# Nanobody substitutions against a bacterial GIY-YIG domain-containing protein

Target sequence: MPYIYILECADGAYYVGSTWDLEKRIWEHNNGLGANFTRKRLPVRLVHSEYSDEVSVAFAREKQVQGWSRAKKKALIEGRWGHLPGLARGSRPAK

Starting nanobody, numbered sequentially like the target: EVQLVESGGGLVQAGGSLRLSCVASGISLSDTILAWYRQPPGNERDWVATIKGDLVVPADSVKGRFTVSRDNAKNTLYLQMNSLEPEDTATYYCWDEDNDIWGQGTLVTVSS

In silico complex, binder last:
Amino acid sequence: MPYIYILECADGAYYVGSTWDLEKRIWEHNNGLGANFTRKRLPVRLVHSEYSDEVSVAFAREKQVQGWSRAKKKALIEGRWGHLPGLARGSRPAK
Amino acid sequence: EVQLVESGGGLVQAGGSLRLSCVASGISLSDTILAWYRQPPGNERDWVATIKGDLVVPADSVKGRFTVSRDNAKNTLYLQMNSLEPEDTATYYCWDEDNDIWGQGTLVTVSS
């Protein structure tokens, strides 16, 4: 059951991926076991996730979001953040 | 250092065909996930197809018309585009997913 996720890297760049296990995958990224892109930009943090119970749908969604500009990815992050207050409180830095 | 260079774009009439090339350096194509994307004028980049090893997954919009192949000896990824239509007009990009490296793109214009 794949999750589609967006990480914010240390330099502010976004990384889009998918996984069966969000917690394990984020740990892998932060321990250098993720993609080359994130390995060069540690630490990373989760800023957005979506769940799909259809693998083919999740794959296509991942590929769609990966092609978006940074501005469109940011808009997705901020819109979802506004609809999930509990997640936003736990996930954002600076407090 | 990873570099991707696309070529083969140009002007073609609707119904025509074109083959794009993406030459990679600094990586082996067999060791990474590669994709073709396209960016129509004024739009976000749209997914075209992904290749990992021998597995090719095309987007529904191009399935049956576009074919992806590679030549590992030349470290080159190909996109064969058939039955082209004006809505296929875009800049086509090759993308290395693991390193998040994009090529410069090659413009395909399909006239009606």
């Amino acid at each position: 059951m794949p999750y589609i996720y967006i990480l914010e890297c240390a330099d502010g760049a976004y990384y889009v991926g998918s996984t069966w296990d969000l917690e394990k995958r984020i740990w892998e990224h932060n321990n250098g076991l993720g993609a080359n892109f994130t390995r060069k930009r540690l630490p990373v943090r989760l800023v957005h996730s979506e769940y799909s119970d259809e693998v083919s749908v999740a794959f296509a969604r991942e590929k769609q979001v990966q092609g978006w500009s940074r501005a469109k990815k940011k808009a997705l992050i901020e819109g979802r953040w506004g609809h999930l207050p509990g997640l936003a409180r736990g996930s954002r830095p600076a407090k | 250092e990873v570099q991707l260079v696309e070529s083969g774009g140009g002007l073609v009439q609707a119904g025509g065909s074109l083959r794009l090339s993406c030459v990679a350096s600094g990586i082996s194509l067999s060791d990474t996930i590669l994709a073709w994307y396209r960016q129509p004028p004024g739009n976000e980049r749209d997914w075209v197809a992904t290749i990992k090893g021998d597995l090719v997954v095309p987007a529904d919009s191009v399935k049956g018309r576009f074919t992806v192949s590679r030549d590992n000896a030349k470290n080159t990824l190909y996109l064969q585009m058939n039955s082209l239509e004006p809505e296929d007009t875009a800049t086509y990009y090759c993308w290395d997913e693991d390193n998040d490296i994009w090529g410069q793109g090659t413009l395909v214009t399909v006239s009606s």

All structures and binding outcomes here are computed predictions, untested by experiment.

## Glu97 to Asp

Is this CDR3 variant a weaker or stronger predicted partner than its parent, the best design so far?

Result: Much weaker, it appears. The binder's Glu97 forms a salt bridge with target Lys63 and a hydrogen bond with Gln66, despite lying near the negative Glu62. With Asp, the complex cannot be modelled reliably. Asp keeps the charge but is one carbon shorter, so charge alone seems insufficient.

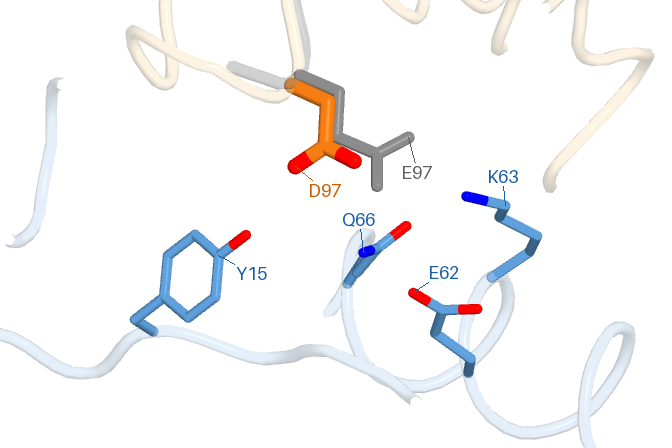
Glu97 to Asp near target Tyr15, Glu62, Lys63 and Gln66, with the old side chain gray, the new one orange and target residues blue. Throughout, dashed lines are the polar contacts of just the one model drawn; some don't hold up in repeat predictions, and the text doesn't count them.

## Asn99 to Thr

With Thr at this CDR3 position, would the modelled binder hold on more firmly?

Result: No, less firmly. Asn99 rests against target Asn36 and hydrogen-bonds to it, whereas Thr only grazes Asn36 and Phe37. Binder Trp102 gains contact with target Gly67, but that apparently cannot replace the bond.

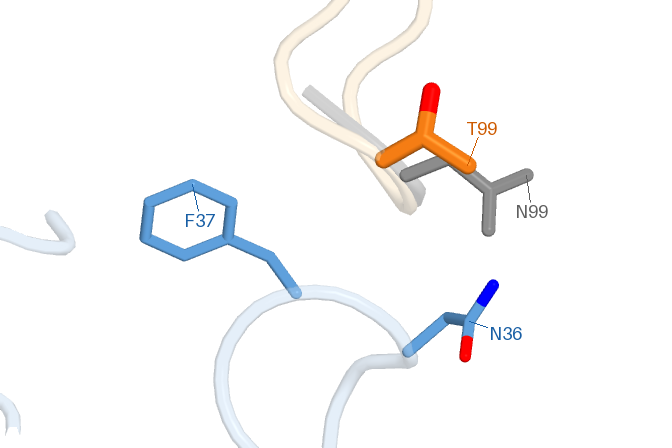
Asn99 to Thr beside target Asn36 and Phe37.

## Glu97 to Asn

Consider a neutral amide here. Does it raise, lower or preserve predicted binding?

Result: It lowers it sharply. Again no dependable binding arrangement emerges. Asn gives up both the length of Glu and the charge that pairs with target Lys63.

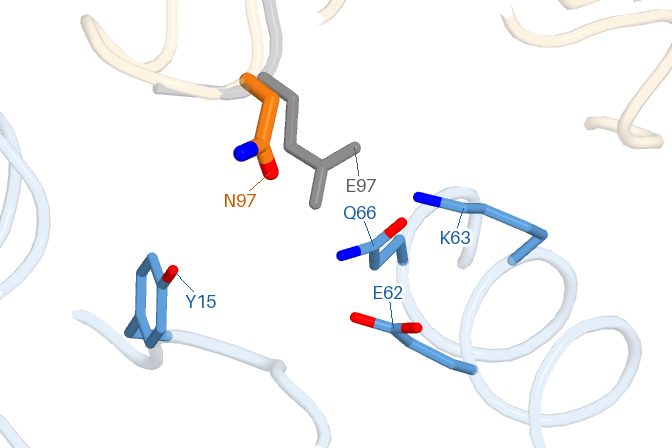
Glu97 to Asn, overlaid on the parent's pose, near target Tyr15, Glu62, Lys63 and Gln66.

## Asp98 to Val, Asn99 to Tyr, Asp100 to Ile

Do these CDR3 substitutions cost any predicted binding?

Result: Yes, a great deal. Asp98 lies against target Ala35 and Asn36, bonds to Asn36, and pairs its backbone with those of Asn36 and Phe37. Val98 and Tyr99 merely brush Asn36, while Ile100 keeps the contact with Phe37. The lost hydrogen bonds are a likely cause, though no single substitution can be blamed.

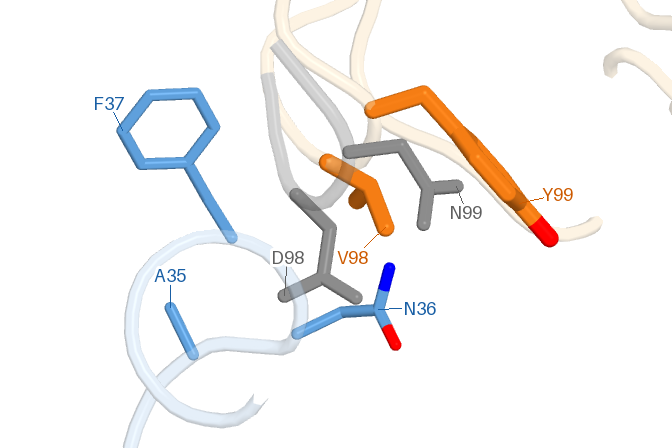
Asp98 to Val and Asn99 to Tyr near target Ala35, Asn36 and Phe37.

## Ile33 to Glu

Is this CDR1 variant a weaker or stronger predicted partner?

Result: Stronger, it appears. Ile33 has no consistent contact with the target, but Glu forms a salt bridge with Lys63 on a target helix. Supplying a complementary charge from an idle position probably explains the gain. This variant becomes the parent.

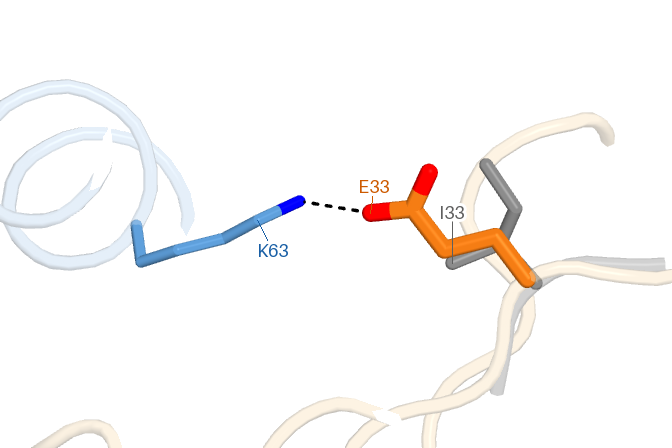
Ile33 to Glu beside target Lys63.

## Asp100 to Val

With Val at this CDR3 position, would the modelled binder hold on more firmly?

Result: Yes, more firmly. Asp100 touches only target Phe37, while Val sits against both Phe37 and Tyr15. A nonpolar side chain plausibly suits these rings better than a carboxylate. Binder Glu97 also changes partners, leaving Lys63, Gln66 and the repulsive Glu62 to hydrogen-bond with Tyr15, and binder Trp102 meets Gly67. Val100 joins Glu33 in the parent.

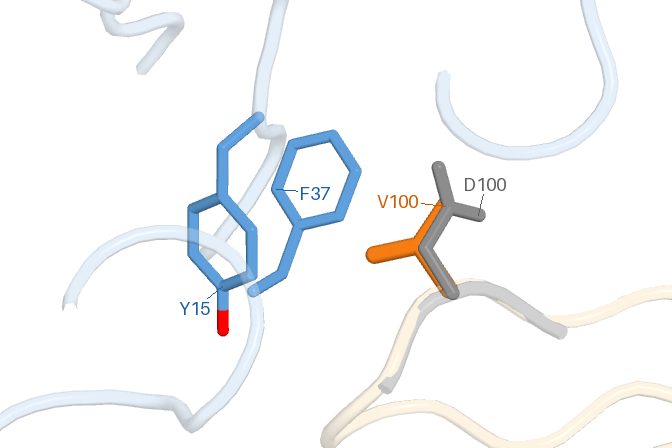
Asp100 to Val beside target Tyr15 and Phe37.

## Asp54 to Glu

Consider a longer acid in CDR2. Does it raise, lower or preserve predicted binding?

Result: It preserves it. Neither side chain makes lasting contact with the target, so the extra length has little to act on. The parent keeps Asp54.

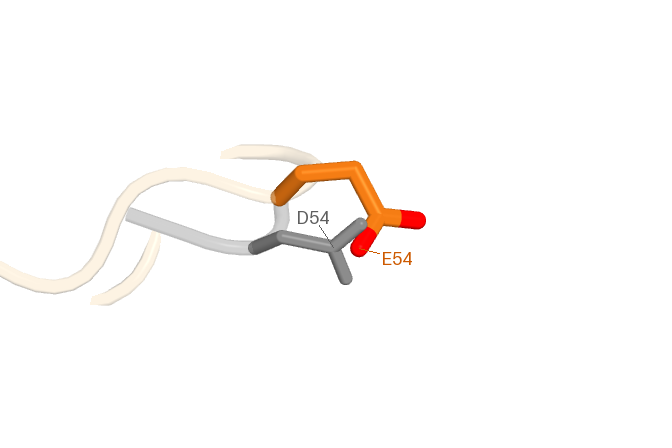
Asp54 to Glu, with no target residue close enough to show.

## Glu97 to Tyr

Does an aromatic residue here cost any predicted binding?

Result: Yes, binding is lost. Tyr keeps the hydrogen bond to target Tyr15 and leans on Tyr15 and Gln66, while binder Asp98 adds contacts with Ala35 and Asn36. These contacts do not explain the decline, although an acid may be preferable so near Lys63.

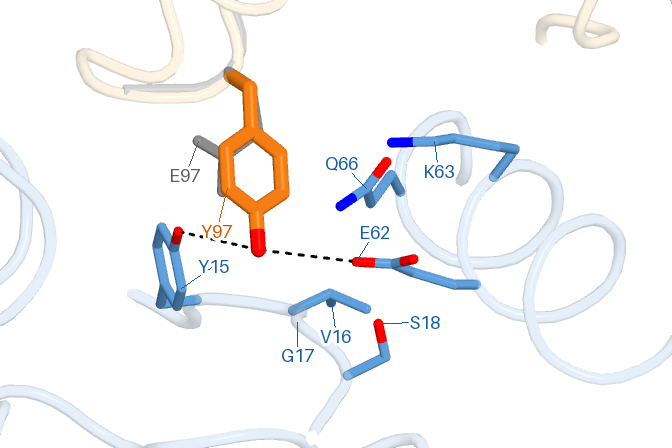
Glu97 to Tyr among target Tyr15, Glu62, Lys63 and Gln66.

## Glu33 to Val, Asn99 to Ser, Val100 to Asp

Is this variant a weaker or stronger predicted partner?

Result: Far weaker, it appears. Val33 loses the salt bridge to target Lys63, Ser99 loses Asn36, and Asp100 keeps Phe37 but not Tyr15. Binder Glu97 returns from Tyr15 to Lys63 and Glu62. The features of both earlier gains vanish along with a hydrogen bond, so the loss is probably shared.

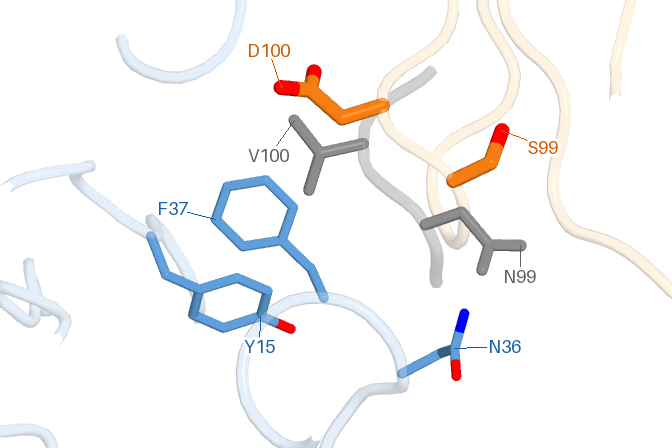
Val100 to Asp and Asn99 to Ser near target Tyr15, Asn36 and Phe37.

## Val100 to Tyr

With Tyr here, would the modelled binder hold on more firmly?

Result: No, less firmly. Tyr retains contact with target Tyr15 and Phe37 and adds a hydrogen bond to the Val16 backbone. However, binder Glu97 now lies near the like-charged Glu62. The large ring may fit less comfortably than compact Val.

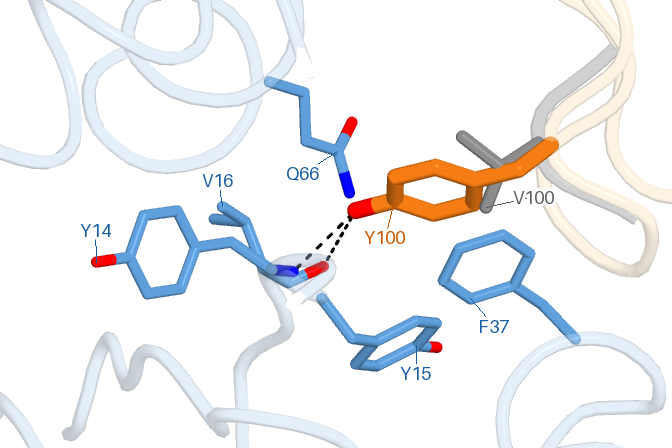
Val100 to Tyr near target Tyr15, Val16 and Phe37.

## Thr50 to Leu, Glu97 to Arg, Val100 to Glu

Consider these together. Do they raise, lower or preserve predicted binding?

Result: They lower it greatly. In CDR2, Leu50 adds target Lys63 to the existing Phe59 contact. Arg97 trades the Tyr15 bond for a salt bridge with Glu62, but brings positive charge near Lys63. Glu100 places an acid against Tyr15 and Phe37. Either charge mismatch could contribute.

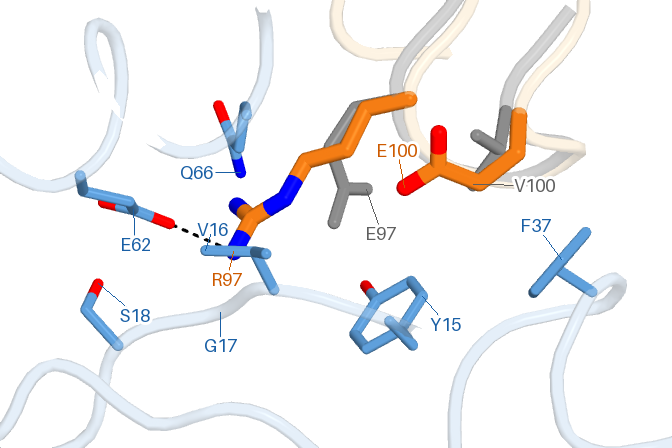
Glu97 to Arg and Val100 to Glu near target Tyr15, Phe37, Glu62 and Gln66.

## Thr50 to Ile, Asp98 to Thr, Asn99 to Phe

Does this combination cost any predicted binding?

Result: Yes, heavily. Ile50 reaches target Phe59 and Lys63, but Thr98 keeps only the backbone bond to Phe37, and Phe99 makes just glancing contacts. Neither hydrogen-bonds to Asn36. Binder Trp47 and Val57 also leave Phe59, and Tyr37 no longer rests on Lys63, suggesting a broadly loosened interface.

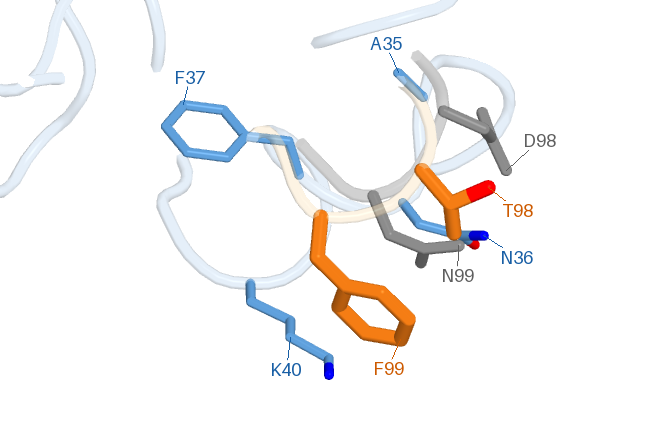
Asp98 to Thr and Asn99 to Phe near target Ala35, Asn36, Phe37 and Lys40.

## Thr50 to Trp, Asp98 to Val, Asn99 to Met

Is this variant a weaker or stronger predicted partner?

Result: Much weaker, it appears. Trp50 lies against target Phe59 and Lys63, while Val98 and Met99 only skim Asn36 and Phe37, losing their hydrogen bonds. Binder Glu33 loses its salt bridge, and Glu97 moves from Tyr15 toward Lys63 and Glu62. Both the bulk at 50 and the nonpolar CDR3 pair are plausible causes.

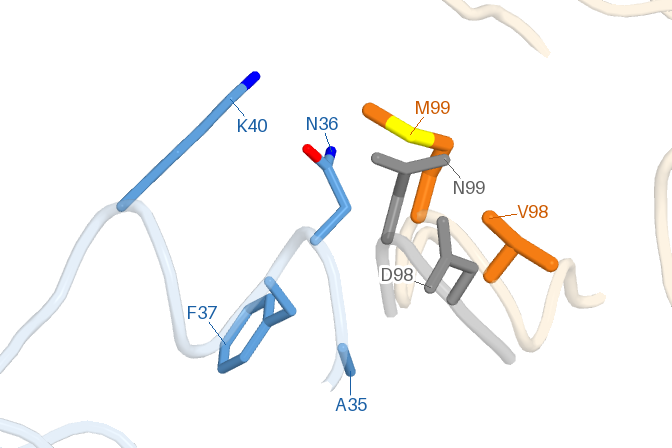
Asp98 to Val and Asn99 to Met near target Ala35, Asn36, Phe37 and Lys40.

## Thr50 to Ile

With this substitution alone, would the modelled binder hold on more firmly?

Result: No, about as firmly as before. Ile keeps target Phe59 and adds Lys63 without clear benefit, so the parent retains Thr50. This suggests that the earlier variant containing Ile50 suffers mainly from its substitutions at 98 and 99.

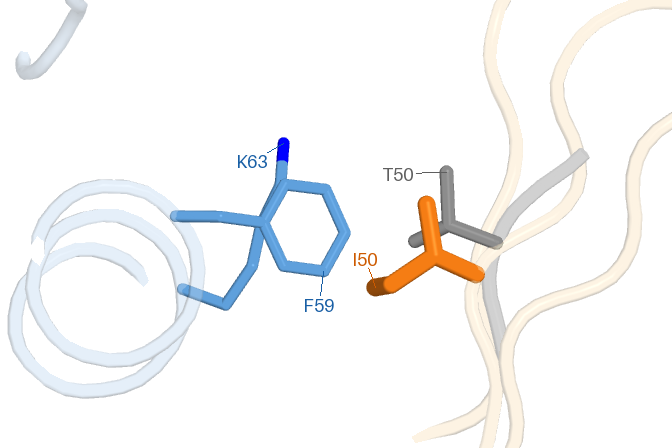
Thr50 to Ile beside target Phe59 and Lys63.

## Asn99 to Ser

Consider Ser on its own. Does it raise, lower or preserve predicted binding?

Result: It lowers it sharply. The hydrogen bond and close fit with target Asn36 disappear, leaving a faint touch on Phe37. As with Thr, a short hydroxyl side chain seems unable to stand in for the amide.

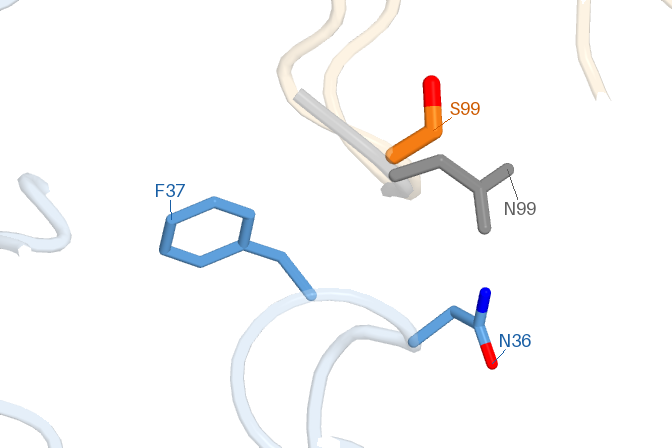
Asn99 to Ser beside target Asn36 and Phe37.

## Asp54 to Gly, Val57 to Phe, Glu97 to Asn

Do these substitutions cost any predicted binding?

Result: Yes, binding is lost. In CDR2, Gly54 stays clear of the target, and Phe57 touches Phe59 just as Val does. Asn97 hydrogen-bonds to target Gln66 instead of Tyr15. Its earlier showing makes Asn97 the main suspect, but it is not isolated here.

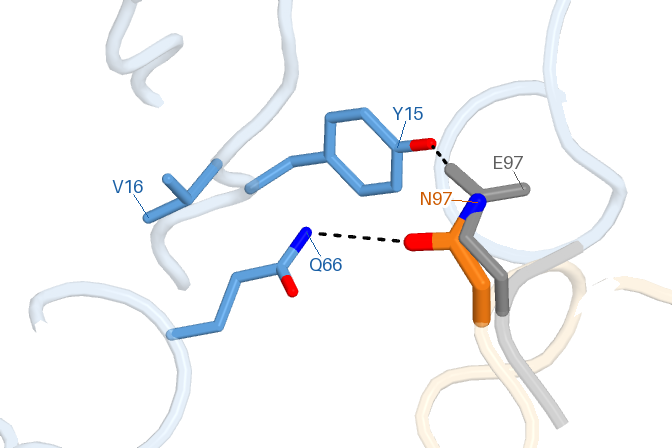
Glu97 to Asn near target Tyr15, Val16 and Gln66.

## Leu29 to Ile, Thr50 to Val, Asp54 to Glu

Is this variant a weaker or stronger predicted partner?

Result: Stronger, it appears. Val50 replaces the hydroxyl of Thr with a methyl group and touches target Lys63 as well as Phe59. Positions 29, in CDR1, and 54 remain out of steady contact. Ile50 makes the same contacts without a gain, and Glu54 alone changes little, so the improvement has no clear single source. All three substitutions enter the parent.

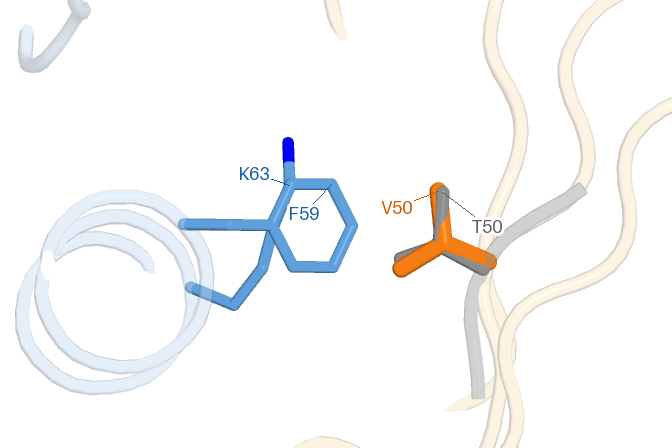
Thr50 to Val beside target Phe59 and Lys63.

## Glu97 to Leu

With Leu here, would the modelled binder hold on more firmly?

Result: No, less firmly. Leu cannot hydrogen-bond to target Tyr15 and only brushes Lys63 and Gln66. Binder Trp102 leaves Gly67, though Asp98 gains contacts with Ala35 and Asn36. A hydrocarbon seems poorly matched to these polar surroundings.

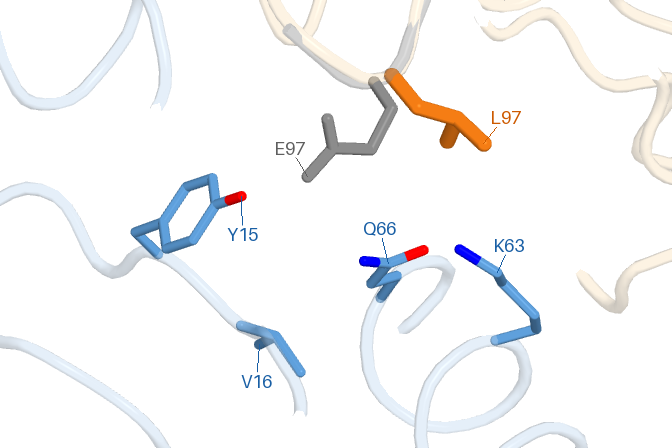
Glu97 to Leu near target Tyr15, Val16, Lys63 and Gln66.

## Glu33 to Asp, Glu97 to Asn, Asn99 to Trp

Consider these together. Do they raise, lower or preserve predicted binding?

Result: They lower it. Asp33 keeps the salt bridge to target Lys63 but approaches Glu62. Asn97 bonds to Tyr15, Val16 and Gln66, and Trp99 lies against Asn36 and Lys40 without the former hydrogen bond. The binder shifts, making new contacts with Ser18, Lys63 and Gln64, while its framework Glu44 loses Trp68 and Ser69. The new contacts apparently fail to repay the old.

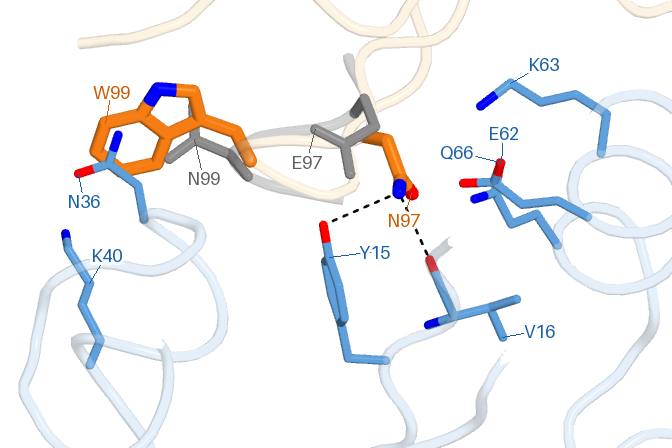
Glu97 to Asn and Asn99 to Trp near target Tyr15, Val16, Asn36, Lys40 and Gln66.

## What this target wants from a binder

The best design carries Leu29 to Ile, Ile33 to Glu, Thr50 to Val, Asp54 to Glu and Asp100 to Val. It is predicted to bind far better than the starting nanobody, with a confidently modelled interface.

Final sequence: EVQLVESGGGLVQAGGSLRLSCVASGISISDTELAWYRQPPGNERDWVAVIKGELVVPADSVKGRFTVSRDNAKNTLYLQMNSLEPEDTATYYCWDEDNVIWGQGTLVTVSS

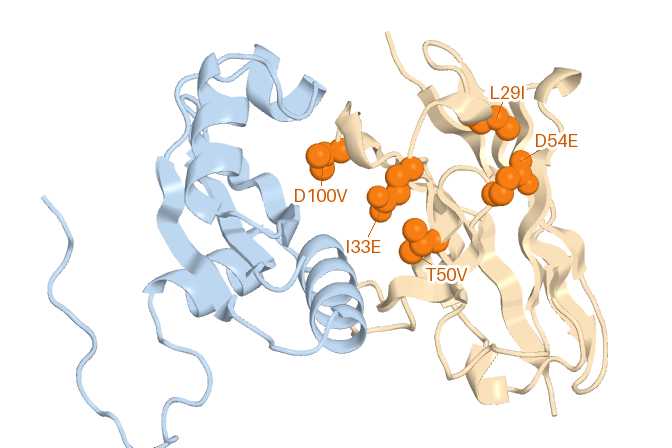
The final complex, with the target pale blue, the binder pale orange and side chains that differ from the start as orange spheres.

The predictions favor an acid at binder position 33, where Glu pairs with target Lys63, and a compact nonpolar residue at 100, where Val meets Tyr15 and Phe37. They favor keeping Glu97, bonded to Tyr15, and Asp98 and Asn99, bonded to the helix bearing Asn36 and Phe37. Every variant altering these three fares worse, although Asp98 is never changed alone. Val or Ile is tolerated at 50, beside Phe59 and Lys63.

Several unaltered binder residues also carry the modelled interface. Tyr37 and Arg45 bond to the target backbone at Lys63 and Gly67, and Glu44 engages Trp68, Ser69 and Lys72. Trp47 and Val57 cover Phe59, Trp95 meets Gln66, and Trp102 meets Gly67.

The predictions argue against shortening or neutralizing Glu97, giving up the hydrogen bonds to Asn36, and placing Asp or Tyr at 100. Extra contacts alone do not reliably improve predicted binding.